# Interface edits in a minibinder designed against CcgAII

The target was the CcgAII protein from Betaproteobacteria, possibly represented here by a single domain. Its binding site combined helical surfaces with neighbouring loops, presenting aromatic rings, acidic side chains and exposed backbone groups.

Target sequence: MNVEHEGFQESRWGDMCVSMAAEATRRCAQSYDLYVQMFSELVDLKVGGLPADIRARAIARAERWDYLSAEGRAKVQQELADGGYCSHGLDRACCPVGCGDQ

Starting 93-residue minibinder: GSRNVLRLSFDLKKDKLSEKKEKFLKEHPKVAELIKEYRKDYKKINVQYNPESGFMNVNFYDEEGKALTYIFTKNAIYVFRETKDGHEYKEIQ

Structure prediction before any mutation:
């Protein structure tokens, strides 16, 4: 689905967001923060060549699936570190991916 | 801050819950039901919950560190189970 053809199609973009969210969920099930990263990167890839107005609209809609900009994600990572969580957003004692912080 | 995500860890081998965790379970009885169902086979739970979007995952970890994950969204509930060969994925609602 190409969102830059003769007009931005909200329903088709919504379907693409559902598909990207499902993929990110399957790959990042244990970590909300990894889900947000993967979903947001998939969105960025799809909208990277769009005119600014159309890109802004696509991103605003993607927020329904918890899109967060790279800057927003960097702020969350700082907050996680300050709060004693691993980069996957989990308590270091409970991190299943071996953050090794316990 | 960037987002209001609730992050909780439960040790299923201990009986005491903090007030914050007790309040969470009162507000989310489905999670309390899952805990009752799975506590004999799992030692720890992690929860990540965004109340604005309704996205919530609940990770149950066994003694080997393998996860059983429930993911709650507006549209569906998904279950992932870590296995030796990868993971299994199922939509249950």
């Amino acid at each position: 689905m190409n969102v830059e053809h003769e007009g931005f199609q909200e329903s088709r973009w919504g379907d693409m967001c559902v598909s990207m969210a499902a993929e990110a969920t399957r790959r990042c099930a244990q970590s909300y923060d990894l889900y947000v990263q993967m979903f947001s990167e998939l969105v960025d890839l799809k909208v990277g060549g769009l005119p600014a107005d159309i890109r802004a609209r696509a991103i605003a809609r993607a927020e329904r699936w918890d899109y967060l900009s790279a800057e927003g994600r960097a702020k969350v990572q700082q907050e996680l570190a300050d709060g004693g969580y691993c980069s996957h957003g989990l308590d270091r004692a409970c991190c299943p991916v071996g953050c090794g912080d316990q | 801050g960037s987002r209001n995500v609730l992050r909780l860890s439960f040790d299923l081998k201990k009986d005491k819950l903090s007030e914050k965790k007790e309040k969470f379970l009162k507000e989310h009885p489905k999670v309390a039901e899952l805990i009752k169902e799975y506590r004999k086979d799992y030692k720890k739970i992690n929860v990540q919950y965004n109340p604005e979007s309704g996205f919530m995952n609940v990770n149950f970890y066994d003694e080997e560190g393998k996860a059983l994950t429930y993911i709650f969204t507006k549209n569906a509930i998904y279950v992932f189970r870590e296995t030796k060969d990868g993971h299994e994925y199922k939509e249950i609602q």

The binder laid its β-strands across target residues Thr25 to Asp33 and reached the target loops around Asp66 and Gly89. All structures and binding effects were computed rather than measured. Each candidate was made by editing the best binder so far, termed the baseline, and was compared with it.

## 1. Asn59Asp

Against the baseline, Asn59Asp was predicted to give a far poorer binder. On binder strand 3, Asn59 had rested against target Gln30 and hydrogen-bonded to its backbone. The candidate could not be placed reliably on the target, so its contacts were unknown. Aspartate adds a negative charge and cannot donate a hydrogen bond, either of which may have been unfavourable here.

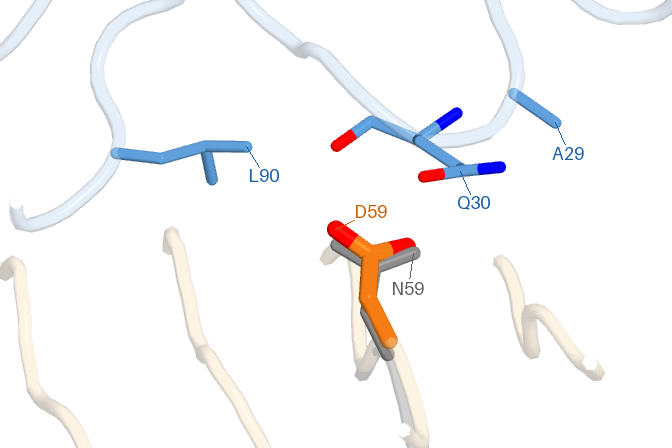
Asn59Asp laid onto the earlier pose, with the old side chain in gray, the new one in orange and target Ala29, Gln30 and Leu90 in blue. Dashes in these pictures mark polar contacts in a single prediction; some don't hold up in repeat predictions, and the text doesn't count them.

## 2. His87Asp

His87Asp, applied to the baseline, yielded a tighter predicted binder and was carried forward. Neither side chain at this strand 6 position made steady contact with the target. Elsewhere, binder Phe80 exchanged target Arg26 for Gln30, and binder Glu82 lost its hydrogen bond to that glutamine. These changes did not explain the gain.

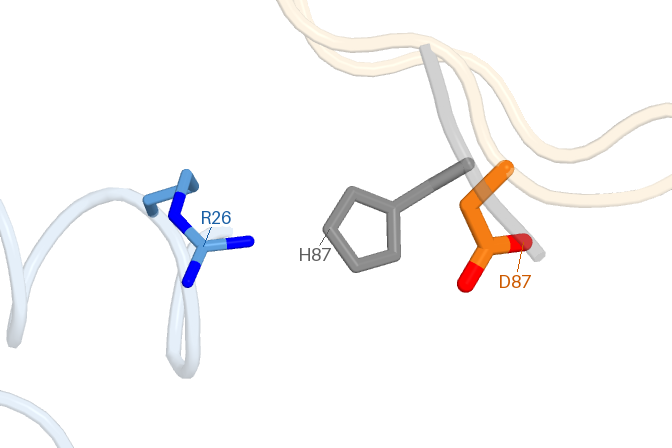
His87Asp shown with target Arg26.

## 3. Phe80Tyr

The predicted affinity for Phe80Tyr showed no real departure from the baseline, and phenylalanine was retained. Both rings, on strand 5, lay against target Ala29 and Gln30, and the added hydroxyl found no hydrogen-bond partner on the target. A new bond from binder Lys74 to the backbone of target Arg64 brought no evident benefit.

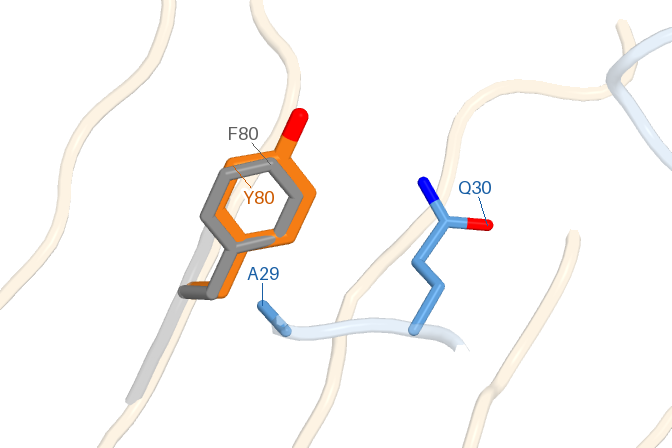
Phe80Tyr with target Ala29 and Gln30.

## 4. Asn46Tyr

The Asn46Tyr candidate was modelled as neither stronger nor weaker than the baseline and was set aside. Asn46, on strand 2, had touched target Leu90. Tyrosine kept that contact, reached target Gly89 and hydrogen-bonded to its backbone. The position apparently had room for a ring, but the extra contacts conferred no advantage.

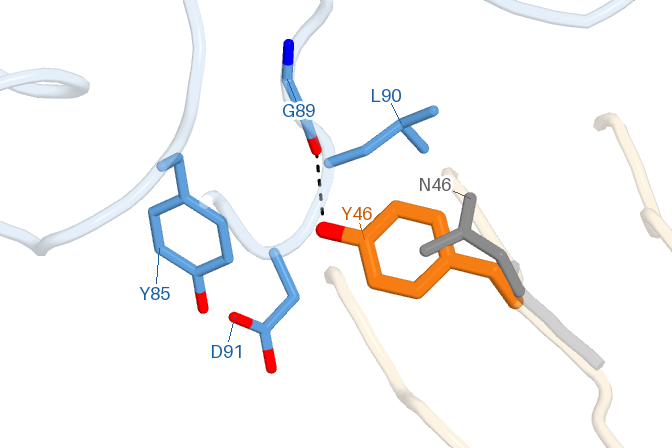
Asn46Tyr with target Tyr85, Gly89, Leu90 and Asp91.

## 5. Asn50Gly

Predicted binding worsened with Asn50Gly, and the edit was dropped. On strand 2, Asn50 had both leaned on target Tyr32 and hydrogen-bonded to it, whereas glycine made no lasting contact. The loss of these interactions was the likely cost, although glycine may also have loosened the strand.

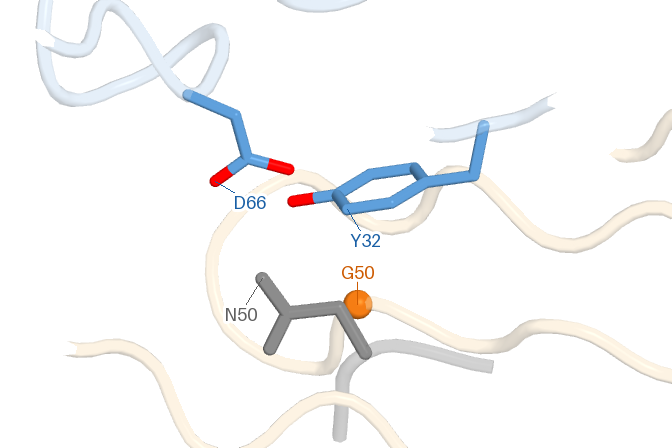
Asn50Gly with target Tyr32 and Asp66.

## 6. Ser2Ala and Arg7Leu

Swapping in Ser2Ala and Arg7Leu was predicted to leave a far weaker binder, and neither was kept. Arg7, on strand 1, had formed a salt bridge with target Asp33, bonded to the target Gly89 backbone and lain against target Leu80 and Tyr85. Leucine preserved only the Tyr85 contact. In the N-terminal loop, Ala2 made a backbone hydrogen bond to target Glu79, which serine had only grazed. Losing arginine's polar contacts probably dominated, but the edits were not separated.

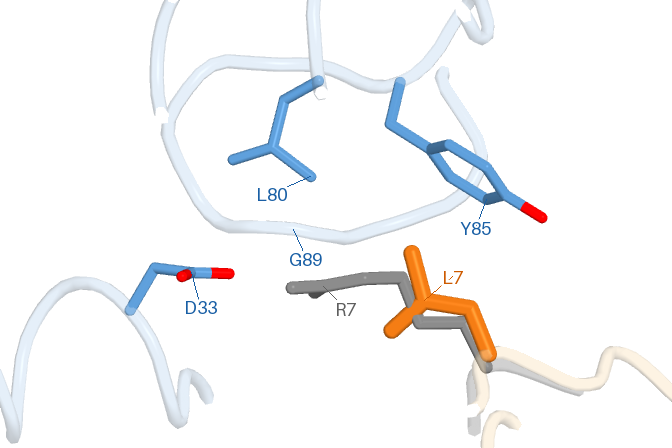
Arg7Leu with target Asp33, Leu80, Tyr85 and Gly89.

## 7. Asn57Thr

Relative to the baseline, Asn57Thr was predicted to make a much poorer binder and was discarded. Asn57, on strand 3, had hydrogen-bonded to the backbone of target Ala29 and Gln30. Threonine only brushed target Gln30 and Tyr32, and binder Tyr61 lost its bond to that glutamine. The short, branched side chain probably could not reach the backbone as the amide had.

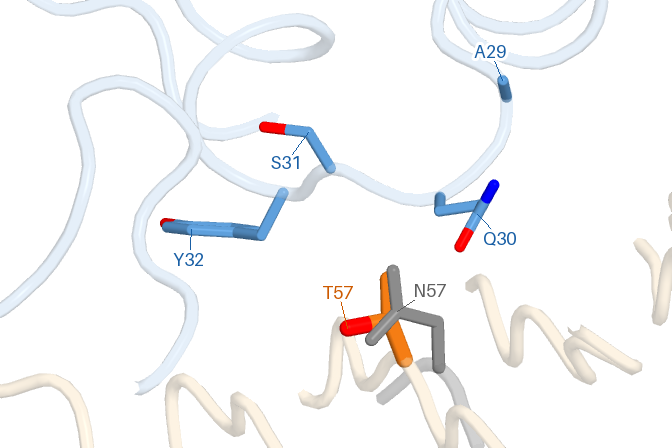
Asn57Thr with target Ala29, Gln30, Ser31 and Tyr32.

## 8. Asn57Tyr

Asn57Tyr yielded a looser predicted binder, so asparagine stayed. The ring spread over target Ala29 through Tyr32 without reproducing the backbone hydrogen bonds, and binder Asn59, Tyr61 and Ala67 each lost an interaction with target Gln30. Together with the threonine result, this suggested that the amide's bonding geometry mattered more than the surface covered.

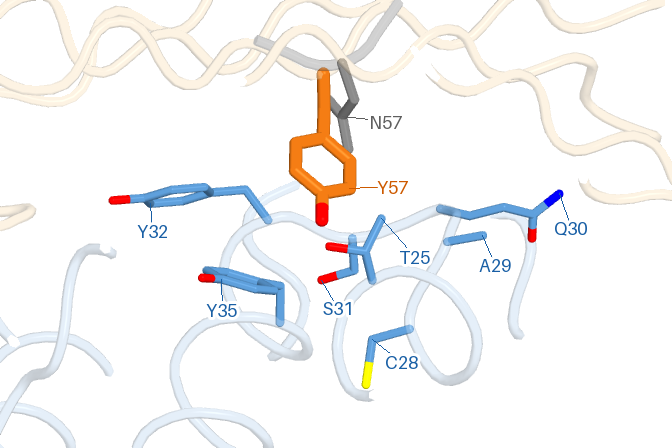
Asn57Tyr with target Ala29, Gln30, Ser31, Tyr32 and nearby residues.

## 9. Asn75Asp

The predicted affinity for Asn75Asp improved on the baseline, and the edit was adopted. This loop asparagine had scarcely reached target Trp65. Aspartate hydrogen-bonded to it and settled against target Val18, while binder Lys74 also came to rest on the tryptophan. A carboxylate is a good acceptor for the indole NH, which may have helped seat the loop.

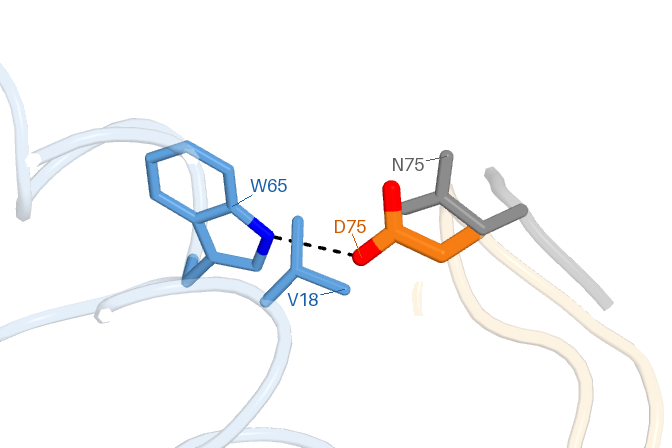
Asn75Asp with target Val18 and Trp65.

## 10. Ile71Lys

Built from the new baseline, the Ile71Lys candidate was computed to bind about equally well and was not kept. On strand 4, lysine preserved isoleucine's packing against target Thr25 and Ala29 and added hydrogen bonds to the backbone of target Thr25, Cys28 and Ala29. Binder Asn57, however, lost its bond to target Ala29. That exchange, or the cost of partly burying a charge, may have cancelled any gain.

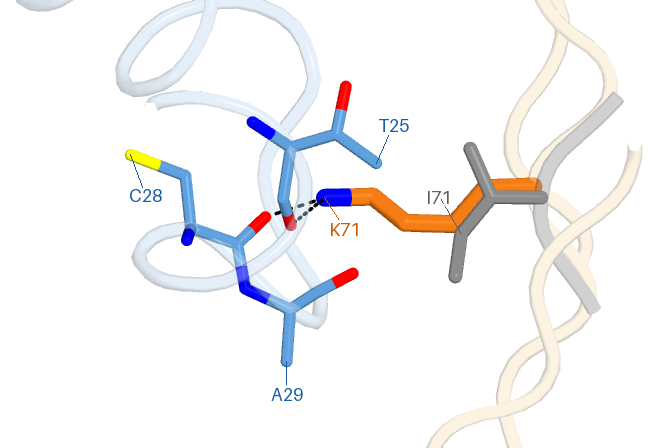
Ile71Lys with target Thr25, Cys28 and Ala29.

## 11. Val5Tyr

Modelled binding with Val5Tyr worsened sharply, and valine was retained. Val5, in the N-terminal loop, had sat against target Tyr32. Tyrosine kept that contact and hydrogen-bonded to target Asp33, but the salt bridge between that aspartate and binder Arg7 disappeared, as did the bond from binder Gln48 to the target Gln30 backbone. The larger residue appeared to displace more valuable interactions than it supplied.

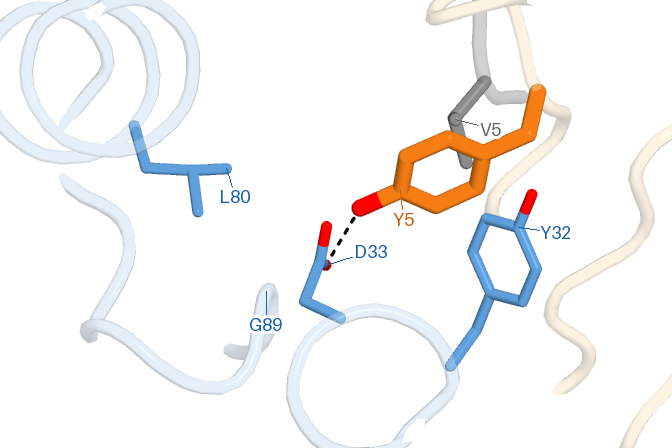
Val5Tyr with target Tyr32, Asp33, Leu80 and Gly89.

## 12. Tyr61Asn

Introducing Tyr61Asn was predicted to weaken binding, and the baseline stood. From strand 3, Tyr61 had hydrogen-bonded to target Gln30 and lain against target Pro96. Asparagine made only glancing contact with the glutamine, the binder shifted, and its Arg7 lost hold of target Tyr85 and Gly89. The ring's reach probably helped set the binder's orientation.

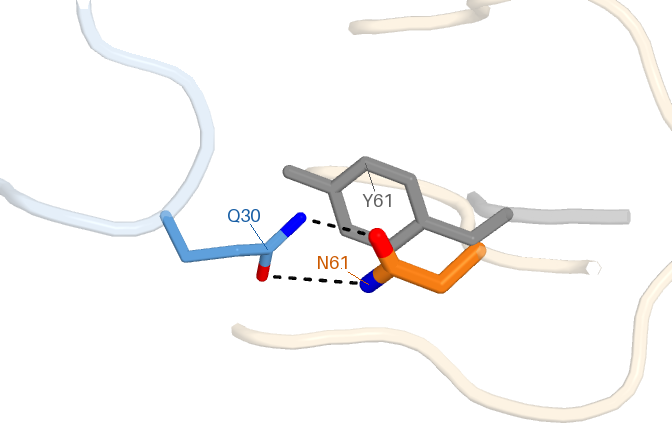
Tyr61Asn with target Gln30, the old binder laid onto the new pose.

## 13. Asn50Gly

Against the baseline that now carried Asp75, Asn50Gly was predicted to give a far poorer binder and was again dropped. Here Asn50 had hydrogen-bonded to target Asp66 as well as Tyr32, and glycine engaged neither. Binder Arg7 and Gln48 also lost bonds to the target backbone, despite new contacts elsewhere. The asparagine's wider role may explain the larger penalty.

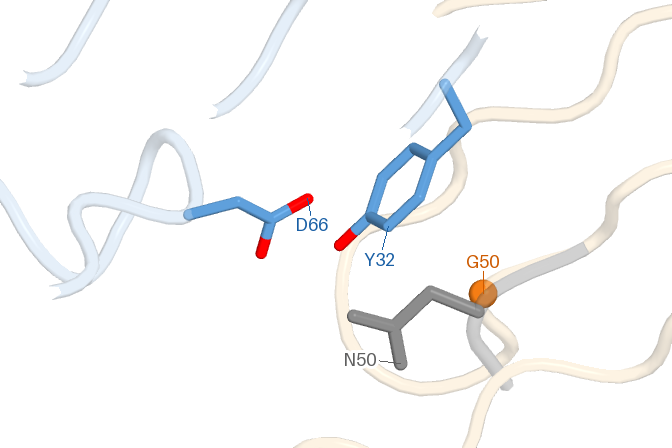
Asn50Gly shown with target Tyr32 and Asp66.

## 14. Arg7Gln

Arg7Gln yielded a looser modelled binder and was not adopted. The candidate took up a different pose, with glutamine against target Ser31 and bonded to the target Tyr32 backbone. Arginine's contacts with target Asp33, Leu80, Tyr85 and Gly89 were gone. As with leucine, a shorter, neutral side chain seemed unable to replace its charge and reach.

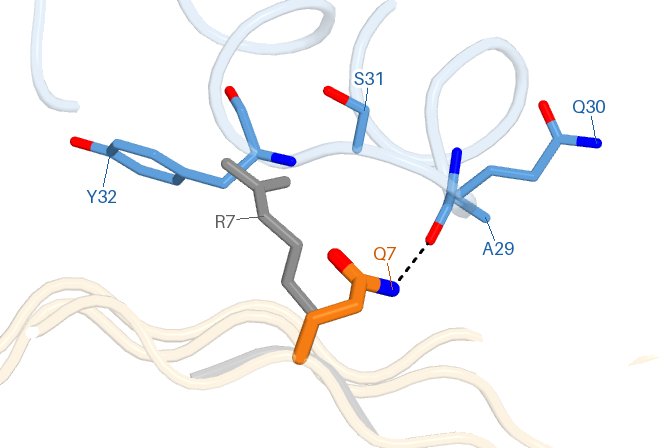
Arg7Gln with target Ala29, Gln30, Ser31 and Tyr32, the old binder laid onto the new pose.

## 15. Arg3Asn and Asn59Asp

With Arg3Asn and Asn59Asp together, predicted affinity declined from the baseline, and both were discarded. From the N-terminal loop, Arg3 had stretched along target Tyr32, Asp66 and Leu68 and bonded to the backbone of target Asp66 and Tyr67. In a shifted pose, Asn3 bonded to target Glu79 instead. Asp59 still touched target Gln30 but lacked the backbone bond, consistent with the loss of a donor. The share of Arg3Asn in the decline could not be isolated.

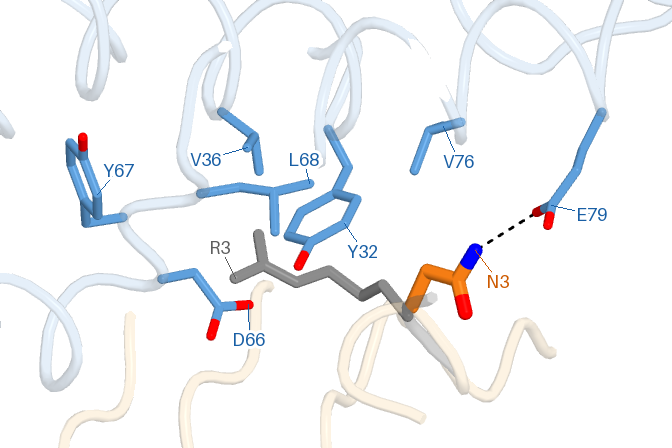
Arg3Asn with target residues including Tyr32, Asp66, Tyr67, Leu68 and Glu79.

## 16. Asn46Ser

The Asn46Ser candidate was predicted to bind about as well as the baseline, which was retained. In this baseline Asn46 had touched target Cys94, whereas serine merely skimmed target Leu90. Since both a larger and a smaller residue were tolerated, the position probably contributed little.

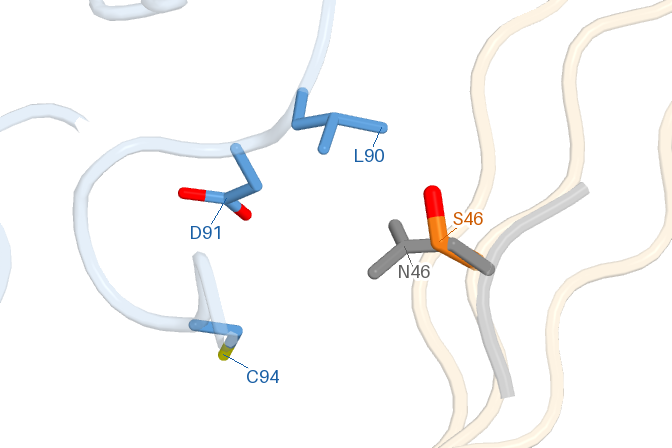
Asn46Ser with target Leu90, Asp91 and Cys94.

## 17. Phe55Arg and Ile71Val

With Phe55Arg and Ile71Val, predicted binding improved, and both were carried forward. On strand 3, arginine maintained phenylalanine's contacts with target Tyr32 and Tyr35, reached target Asp66 and hydrogen-bonded to target Thr25. Its long chain and flat, charged tip plausibly suited this aromatic and acidic patch. Val71 kept target Thr25 but relinquished target Ala29, which binder Thr69 now touched. Neither edit was tested alone, so the gain belonged to the pair.

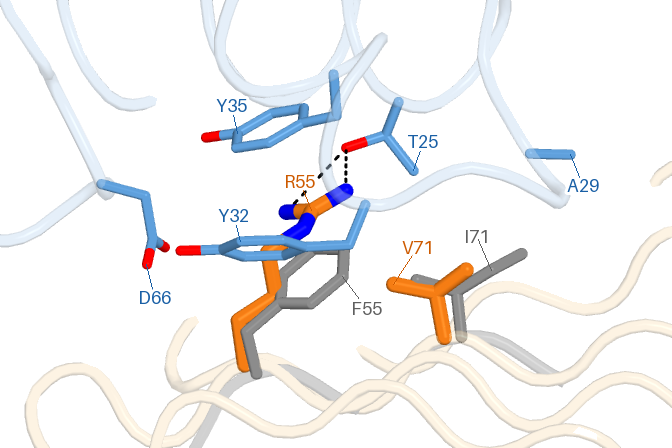
Phe55Arg and Ile71Val with target Thr25, Ala29, Tyr32, Tyr35 and Asp66.

## 18. Asp75Ile

Swapping in Asp75Ile was expected to leave a roughly equal binder, and aspartate stayed. Isoleucine lost the hydrogen bond to target Trp65 and only grazed target Val18. Given the earlier benefit of aspartate, the contacts did not explain this tolerance, although the bond may have mattered less in the newer baseline.

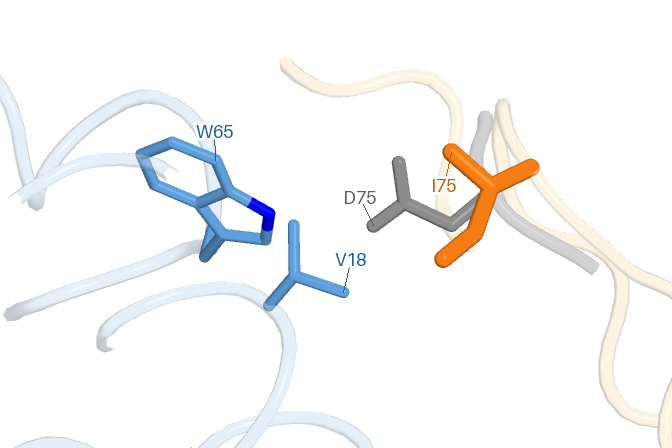
Asp75Ile with target Val18 and Trp65.

## 19. Ser2His and Tyr89Ser

Against the baseline, Ser2His and Tyr89Ser were predicted to leave binding essentially unchanged, and neither was adopted. Ser2 had lightly touched target Gly72, Val76 and Glu79, and Tyr89, on strand 6, had rested on target Arg26. Neither replacement made steady contact. Both positions may have been peripheral, or new interactions, including a salt bridge from binder Glu91 to target Arg26, may have compensated.

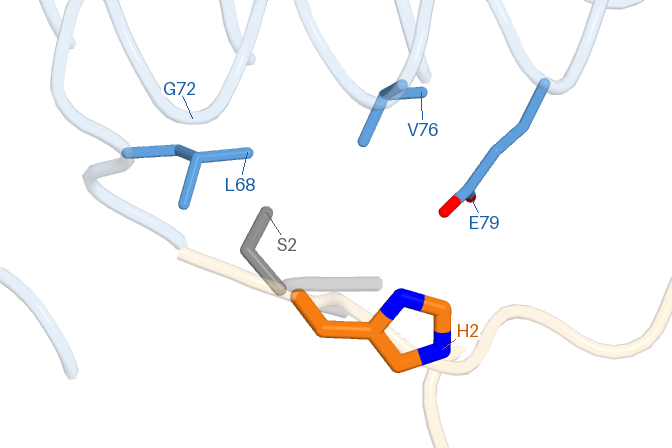
Ser2His with target Leu68, Gly72, Val76 and Glu79.

## Final design and interface preferences

The best design was candidate 17, which carried Phe55Arg, Ile71Val, Asn75Asp and His87Asp. It was predicted to bind far better than the starting design, with a confidently modelled interface.

Final sequence: GSRNVLRLSFDLKKDKLSEKKEKFLKEHPKVAELIKEYRKDYKKINVQYNPESGRMNVNFYDEEGKALTYVFTKDAIYVFRETKDGDEYKEIQ

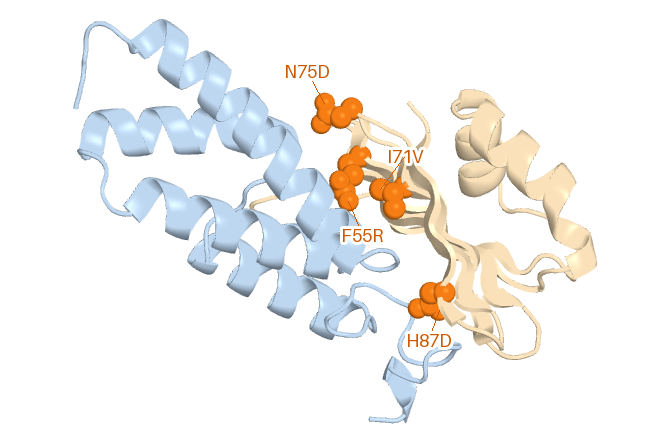
The final complex, with the target in pale blue, the binder in pale orange and side chains that differ from the start as orange spheres.

The predictions favoured a binder that surrounded target Tyr32 and offered amides to the adjacent backbone. Asn57 and Asn59 served target Ala29 and Gln30, while Asn50 linked target Tyr32 and Asp66. Also favoured were a long, positive side chain at binder position 7 for target Asp33, a compact hydrophobic one at 5, and tyrosine at 61 to span target Gln30 and Pro96. Binder Arg3 and Gln48 were closely engaged but were never edited alone.

Predicted gains came from arginine at binder position 55 paired with valine at 71, from aspartate at 75, although it later appeared replaceable, and, for no clear reason, from aspartate at 87. Positions 46 and 80 tolerated the edits tried. The predictions disfavoured replacing the central asparagines, neutralising Arg7, shortening Tyr61, or adding bulk at 5 or 57, where new contacts came at the expense of established polar ones.